# Refining a minibinder against nuclear receptor 2C2-associated protein

The starting design is a 64-residue minibinder that lays four β-strands across a surface of nuclear receptor 2C2-associated protein made mostly of loops.

Target sequence: MTQSLVCPDTVSRVSSVLNRNSRQFGKKHLFDQDEETCWNSDQGPSQWVSLEFPQCVQITQLQVQFQGGFSSRHSCLEGSRGGEALSKIVDFYPEDTNALQTFSIPTMEVDRLKLTFEDTTDFFGRVVIYHLRVLGEKAG

Starting design: EKKLRFSFDLLFEFENEDGDYDYYYFKFYFEYDEETGDLDASFSVTYIDSDGDIQFSINYRQRR

In silico complex, binder last:
């Protein structure tokens, strides 16, 4: 059964937070389902989100909602399991829009993920993301 | 799907007290659905100092 894989026990990290103001712009807003809050990165050549799941999962789909003007034109998904080094799963290419965008992922069992956002549409390399959803099945 | 999308950026340079240059960076994004009449718009203003550091940034999104 396909479901959202991020849960309270999932450990998340991000590359940067605008003005280091985690309360207003921090990573928790990626997963809080609040239409008014978002993660705002700081400036930089690339931005990333990493996730560590409490158990292995099989990912099948990503959904990302950027703010137009703060999107990534070229993004990379990496994953691993069992303490192995991260390896590339897929590159994907979002459009610069406010819409929630859906990307099919080759089914892969992982307990860690890293999304890297490159080629941003912001001159200073920022991304603004309202929702990040990782969909699939728990391993069983 | 009949959506109109419009965006633009403006970068303004001005001389600060020390004789260096600071910047205001404006970003606008508009998305209009011709079939529903829905508007999804956002804008941001960013102030960048002469070292290239963002001093502040504000973002607004209006969906109606």
């Amino acid at each position: 059964m396909t479901q959202s894989l991020v849960c309270p026990d999932t450990v998340s990290r991000v590359s940067s937070v605008l003005n280091r103001n985690s309360r207003q712009f921090g990573k928790k807003h990626l997963f809080d389902q609040d239409e008014e809050t978002c993660w705002n990165s700081d400036q930089g050549p690339s931005q990333w989100v990493s996730l560590e799941f409490p158990q292995c999962v099989q990912i099948t789909q990503l959904q990302v909602q950027f703010q137009g003007g703060f999107s990534s034109r070229h993004s990379c998904l990496e994953g691993s399991r069992g303490g192995e080094a991260l390896s590339k799963i897929v590159d994907f290419y979002p459009e610069d829009t406010n819409a929630l965008q859906t990307f099919s992922i080759p089914t892969m069992e992982v307990d860690r993920l890293k999304l890297t956002f490159e080629d941003t549409t912001d001159f200073f390399g920022r991304v603004v993301i309202y929702h990040l959803r990782v969909l699939g099945e728990k391993a069983g | 799907e009949k959506k109109l999308r419009f965006s633009f950026d403006l970068l303004f340079e001005f001389e600060n007290e020390d004789g260096d240059y600071d910047y205001y960076y404006f970003k606008f994004y508009f998305e209009y659905d011709e079939e529903t009449g829905d508007l999804d718009a956002s804008f941001s203003v960013t102030y960048i100092d002469s070292d290239g550091d963002i001093q502040f940034s504000i973002n607004y999104r209006q969906r109606r």

On binder strand 2, Y25 rests against target F123 and F124, K27 pairs with target D122, and Y29 covers target G68. Strands 3 and 4 meet target Q67, F70, N98 and R126, while binder R5 and R63 form salt bridges with target E95 and E35, respectively.

All structures, and all judgments of stronger, weaker or unchanged binding, come from computation rather than measurement. Each variant is made from, and compared with, the best design so far, called the reference. Residues belong to the binder unless marked as the target's.

## 1. Y29→T, T46→Y and Y60→Q

Y29 lies against target G68, T97 and N98, T46 hydrogen-bonds to target R126, and Y60 has no regular partner. The variant is inferior by the score. It cannot be placed reliably on the target, so contacts cannot show which change is responsible.

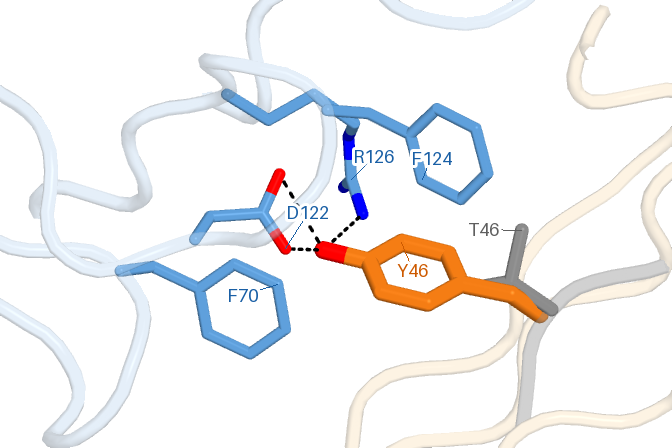
T46→Y, with the old side chain in gray, the new one in orange, and target F70, D122, F124 and R126 in blue. Here and below, any dashes link polar atoms that lie close in one sampled model; a bond that most other predictions lack is treated as absent in the text.

## 2. S42→T

S42, on strand 3, sits against target Q67. The modelled interface holds about level, and the reference stays. Threonine makes the same contact, suggesting that its extra methyl group fits but adds little.

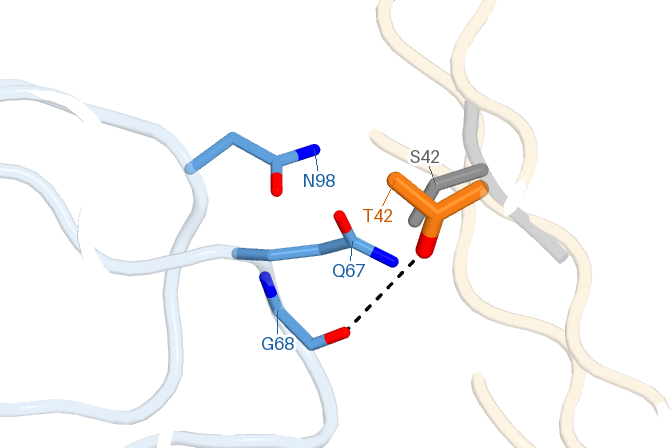
S42→T beside target Q67, G68 and N98.

## 3. Y23→A, S44→T and I48→V

On strand 3, S44 touches target F70 and I48 touches target F124; Y23, on strand 2, makes no lasting contact. The modelled interface improves, and this variant becomes the reference.

T44 and V48 keep the same partners, while E31 and R63 gain hydrogen bonds to the target backbone at N98 and E35. Threonine favors β-strands and may steady the sheet, but no single change can be credited.

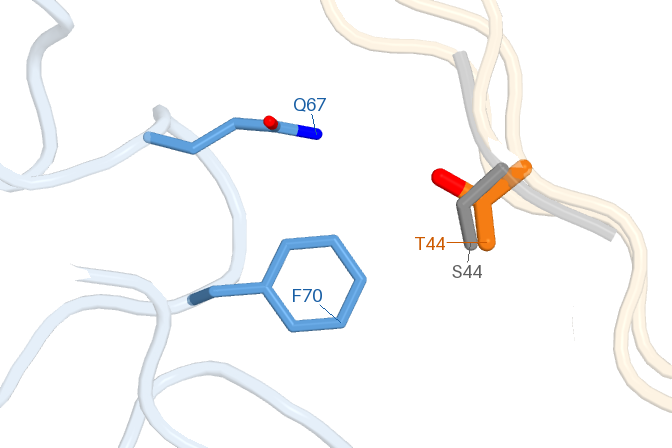
S44→T with target Q67 and F70.

## 4. Y29→N and D53→N

Y29 now touches target G68 and N98 and hydrogen-bonds to the backbone of target D96. Loop residue D53 only grazes target Q43. The variant is comparable by the score and is not kept.

N29 retains only the contact with target G68, and N53 remains peripheral. E31 settles against target T97 and N98, perhaps offsetting some of the loss.

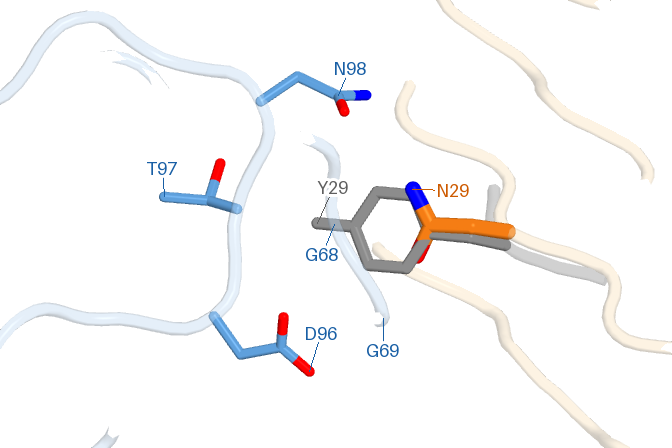
Y29→N among target G68, D96, T97 and N98.

## 5. Y29→I

The same tyrosine, spanning target G68, D96 and N98, is now replaced alone. The modelled interface deteriorates.

Isoleucine reaches only target G68, and R5 trades its salt bridge with target E95 for a hydrogen bond to the target backbone. Asparagine has similarly limited reach, so the difference may lie in isoleucine's branched, nonpolar shape beside polar loops.

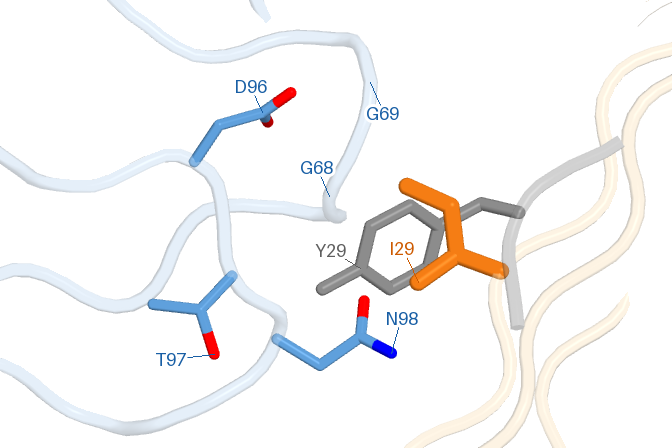
Y29→I near target G68, D96 and N98.

## 6. D40→E

D40, on strand 3, both touches and hydrogen-bonds to target N98. The variant is superior by the score and is carried forward.

E40 keeps the touch without the bond. Elsewhere, E31 gains contact with target T97 and R61 bonds to the backbone of target E35, although Y29 and N59 lose contacts. The longer side chain may let the sheet settle more favorably.

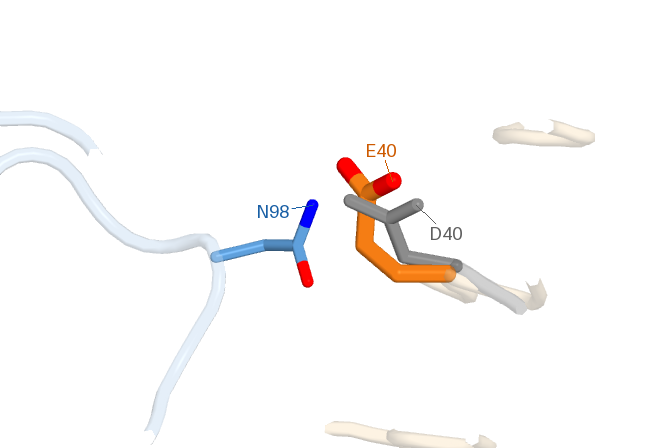
D40→E next to target N98.

## 7. R61→V and R63→K

On strand 4, R61 bonds to the backbone of target E35 and leans on target Y130, while R63 forms a salt bridge with target E35. With both replaced, the modelled interface deteriorates.

V61 and K63 merely brush the target. Lysine keeps the charge yet loses the bridge, which suggests that arginine's reach and broad hydrogen-bonding tip matter, though the changes are not separated.

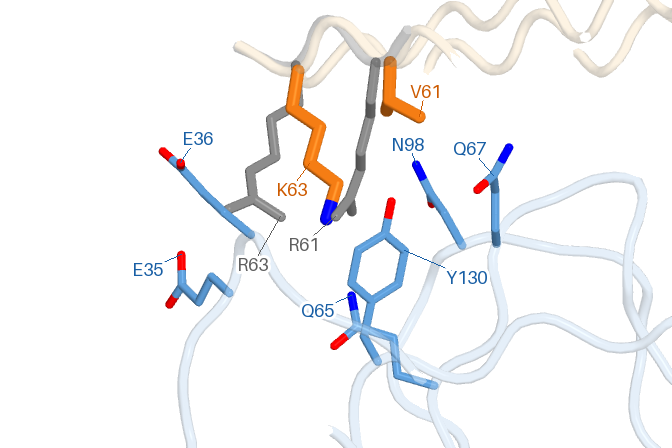
R61→V and R63→K with target E35, Q65, Q67 and Y130.

## 8. F12→Y and D53→R

F12, on strand 1, has no consistent target contact, and D53 skims target Q43. Together the changes improve the modelled interface, and both enter the reference.

R53 now lies against target Q43, while Y12 remains unengaged. A long, positive side chain plausibly suits a target loop that also carries the acidic D42, but a contribution from Y12 cannot be excluded.

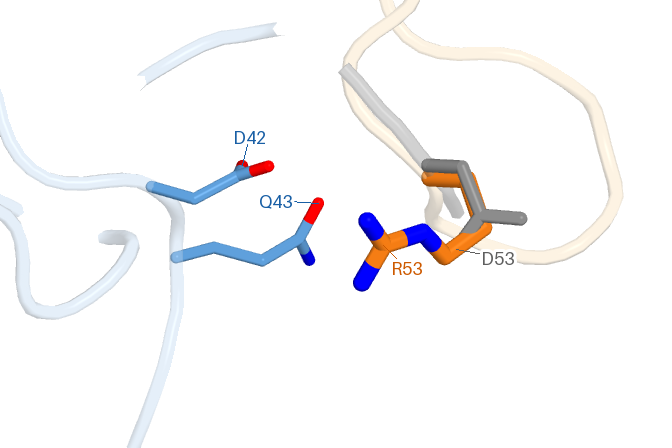
D53→R beside target D42 and Q43.

## 9. E31→S, F56→S and S57→D

E31 hydrogen-bonds to target T97 and the backbone of target N98. On strand 4, F56 grazes target N19 and S57 bonds to target R126. By the score, the variant is inferior.

D57 gains a salt bridge with target R126 and touches target L18, and S56 stays marginal. S31 loses hold of the target, probably because it is too short, and this may outweigh the new charge pair.

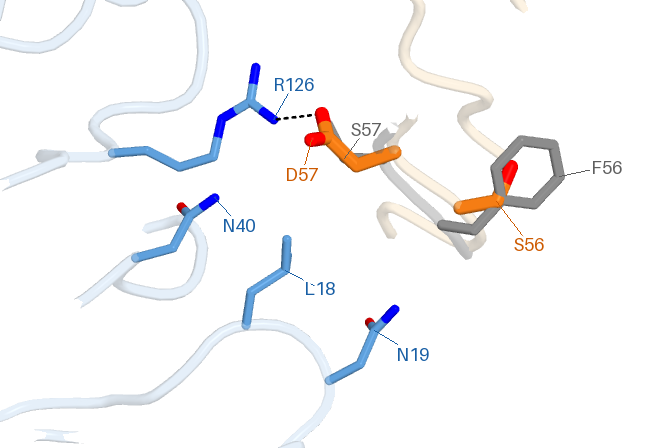
S57→D and F56→S near target L18, N19 and R126.

## 10. S42→T, T46→D and R53→E

In the reference, S42 hydrogen-bonds to target Q67, T46 bonds to target R126, and R53 rests on target Q43. The modelled interface deteriorates.

T42 touches its partner without bonding. D46 forms a salt bridge with target R126, but S57 loses its bond to that arginine, and E53 nearly lets go of target Q43. Since S42→T alone is neutral in variant 2, one or both new acids are the likelier cause.

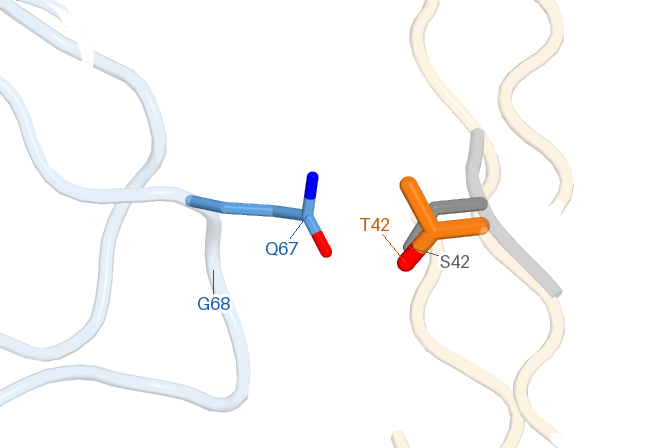
S42→T with target Q67 and G68.

## 11. Y24→L and S42→T

Y24, on strand 2, has no stable partner, and S42 bonds to target Q67. The modelled interface is about as good as before, so the reference stands.

T42 again exchanges the bond for simple contact, while N59 picks up a bond to target Q67, possibly compensating. L24 stays out of the interface.

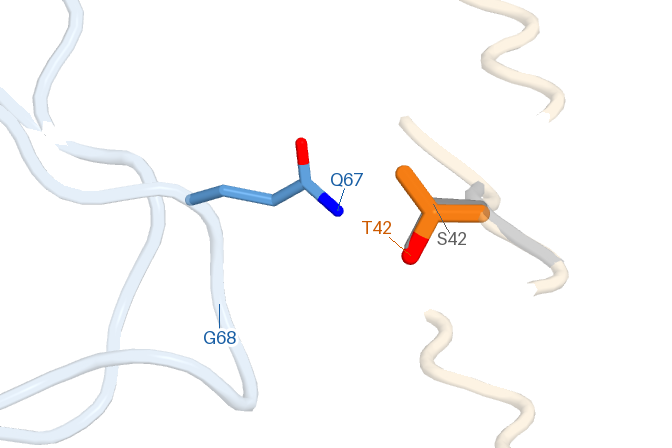
S42→T alongside target Q67 and G68.

## 12. A41→S

A41 lies on strand 3 without engaging the target. The variant is essentially equivalent by the score and is set aside. Serine also finds no partner, probably because side chains alternate along a strand and this one points away.

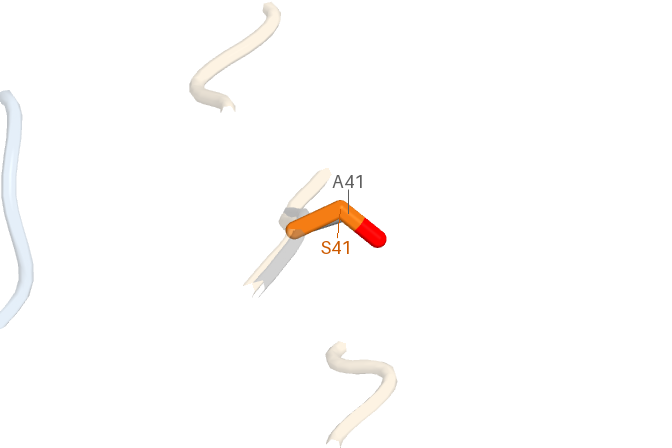
A41→S, with no target residue close enough to be drawn.

## 13. F43→L

F43, further along that strand, likewise makes no sustained target contact. The modelled interface changes little, and the reference is retained. Leucine is equally uninvolved and presumably preserves enough hydrophobic bulk on the far face of the sheet.

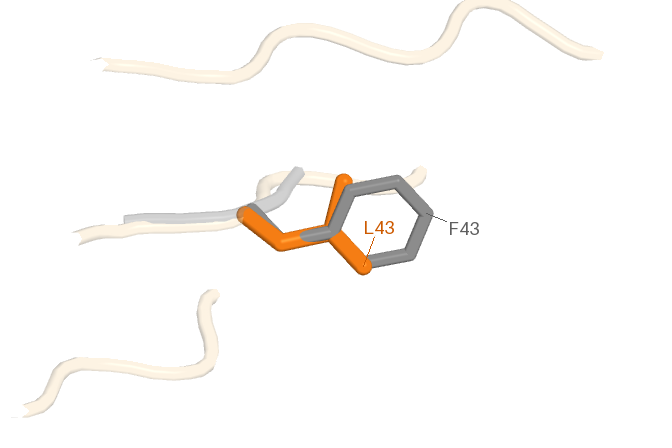
F43→L, with no target residue within drawing range.

## 14. Y25→A, K27→R and Y29→K

Y25 lies on target F123 and F124, and Y29 on target G68. K27 touches target G69 and F70, bonds to the target backbone at G69 and T121, and pairs with target D122. The modelled interface deteriorates sharply.

A25 scarcely reaches target F124. R27 keeps the backbone bonds but loses target F70 and D122, and E31 loses its hydrogen bonds. K29 gains a salt bridge with target D96, apparently too little to repay these combined losses.

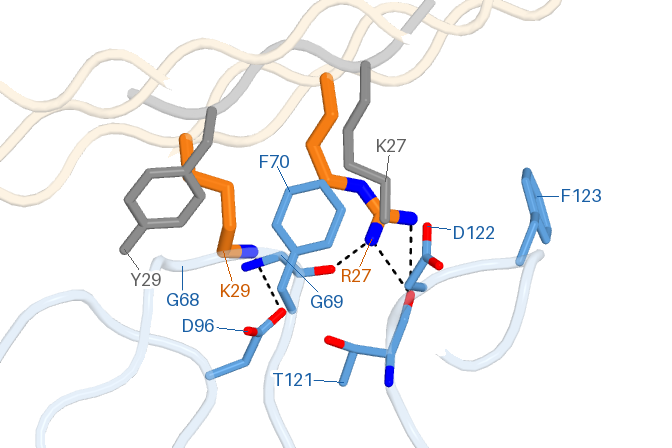
K27→R and Y29→K among target G68, F70, D96 and D122.

## 15. K27→N

This change acts only on K27, which links target G69, F70, T121 and D122. The variant is far inferior by the score.

Asparagine retains just the contact with target F70, and R5 and E31 lose hydrogen bonds to the target's D96–N98 loop. Lysine's length and compact, charged tip appear to anchor the binder well beyond its own site.

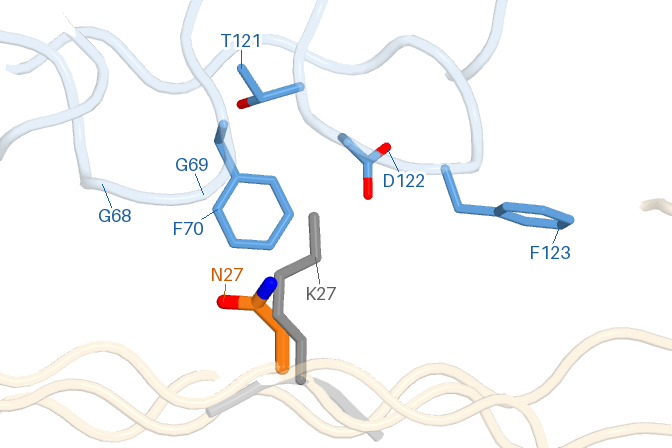
K27→N with target G69, F70, T121 and D122.

## 16. Y29→G

In the reference, Y29 touches only target G68. Removing its side chain makes the modelled interface deteriorate greatly.

Glycine holds no contact, the binder shifts, R5 loses its bonds to target E95 and D96, and K27 no longer presses against target G69. The ring may fill the space over the target's glycine, and a flexible G29 may also loosen the strand.

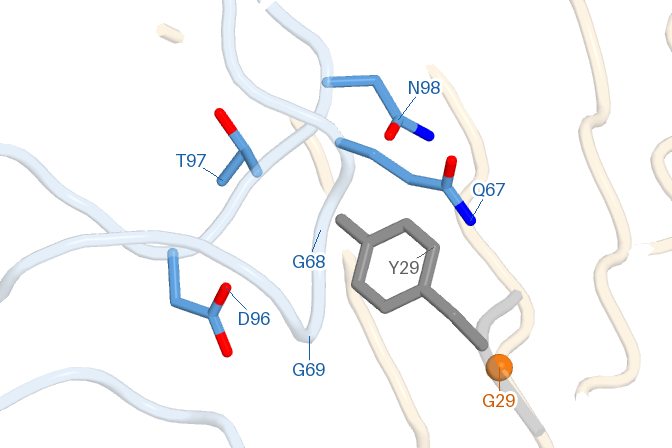
Y29→G near target G68, G69, D96 and N98.

## 17. Y25→F, Y29→A and R63→L

Y25 meets target F123 and F124, Y29 covers target G68, and R63 forms salt bridges with target E35 and E36. The result is greatly inferior by the score.

No dependable placement emerges, so new contacts cannot be read. A small residue at 29 and the lost charge at 63 are plausible causes, while the effect of Y25→F remains unknown.

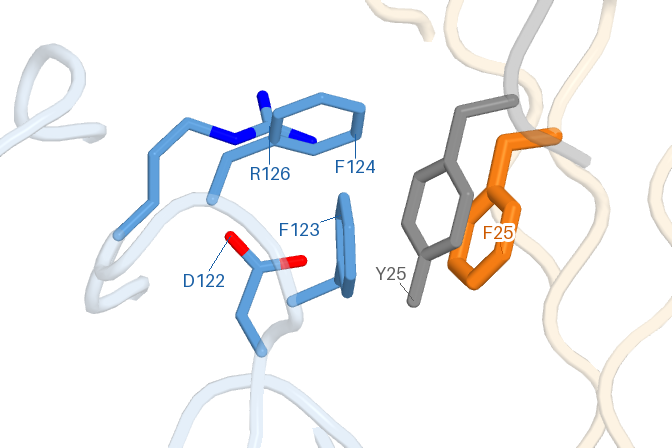
Y25→F beside target D122, F123 and F124.

## 18. Y25→M, Y29→R and S57→A

The tyrosines cover target F123, F124 and G68, and S57 hydrogen-bonds to target R126. The modelled interface deteriorates severely.

M25 keeps only target F124, and A57 has no hydroxyl for the bond. R29 pairs with target D96, but R5 and E31 lose their hydrogen bonds to that loop, as in variant 14. A positive residue at 29 may disturb this network, although neither variant isolates it.

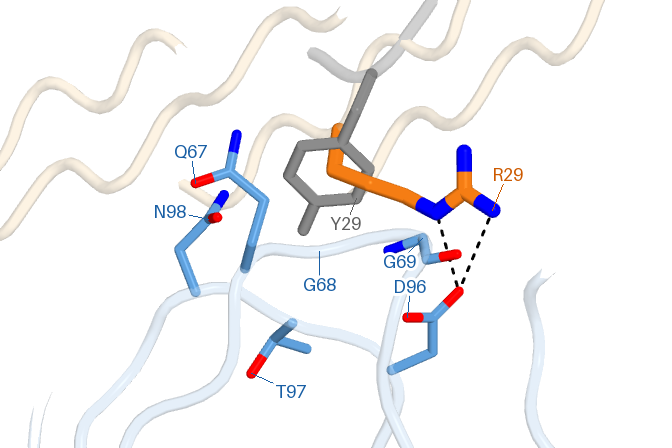
Y29→R among target G68, D96, T97 and N98.

## The final design

The best design is variant 8, which carries F12→Y, Y23→A, D40→E, S44→T, I48→V and D53→R. It is far superior to the start by the score, and its interface is predicted with confidence.

Final sequence: EKKLRFSFDLLYEFENEDGDYDAYYFKFYFEYDEETGDLEASFTVTYVDSDGRIQFSINYRQRR

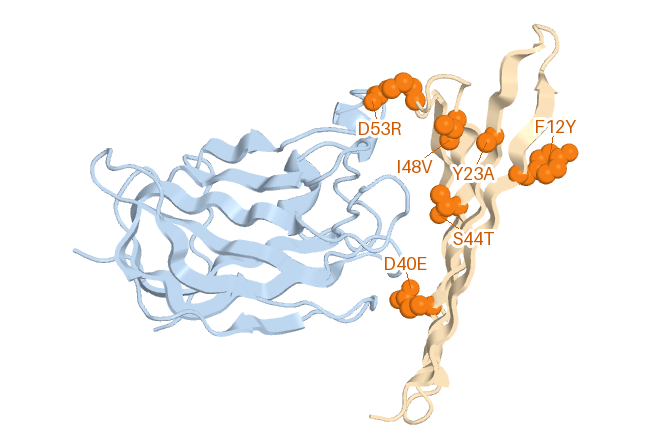
The final complex, with the target in pale blue, the binder in pale orange, and side chains that differ from the start as orange spheres.

## What this target wants from a binder

The predictions favor keeping the contact face of strand 2 intact. Lysine at 27 joins the target's G69 and D122 loops, and tyrosine at 29 covers target G68, with asparagine tolerated in one paired change. Evidence from combined changes also supports tyrosine at 25 against target F123 and F124, and glutamate at 31 reaching target T97 and N98.

Around this core, the models prefer glutamate to aspartate at 40 and accept serine or threonine at 42. Less certainly, they favor compact, branched T44 and V48 on the target's phenylalanines, small hydroxyl side chains at 46 and 57 for target R126, and arginines at 53, 61 and 63 near the target's acidic loops.

The predictions argue against shortening K27 to asparagine and against tiny, β-branched or positive residues at 29. They also discourage sacrificing established contacts for a new salt bridge: every variant that adds one to target D96 or R126 loses other contacts and is predicted to bind less well.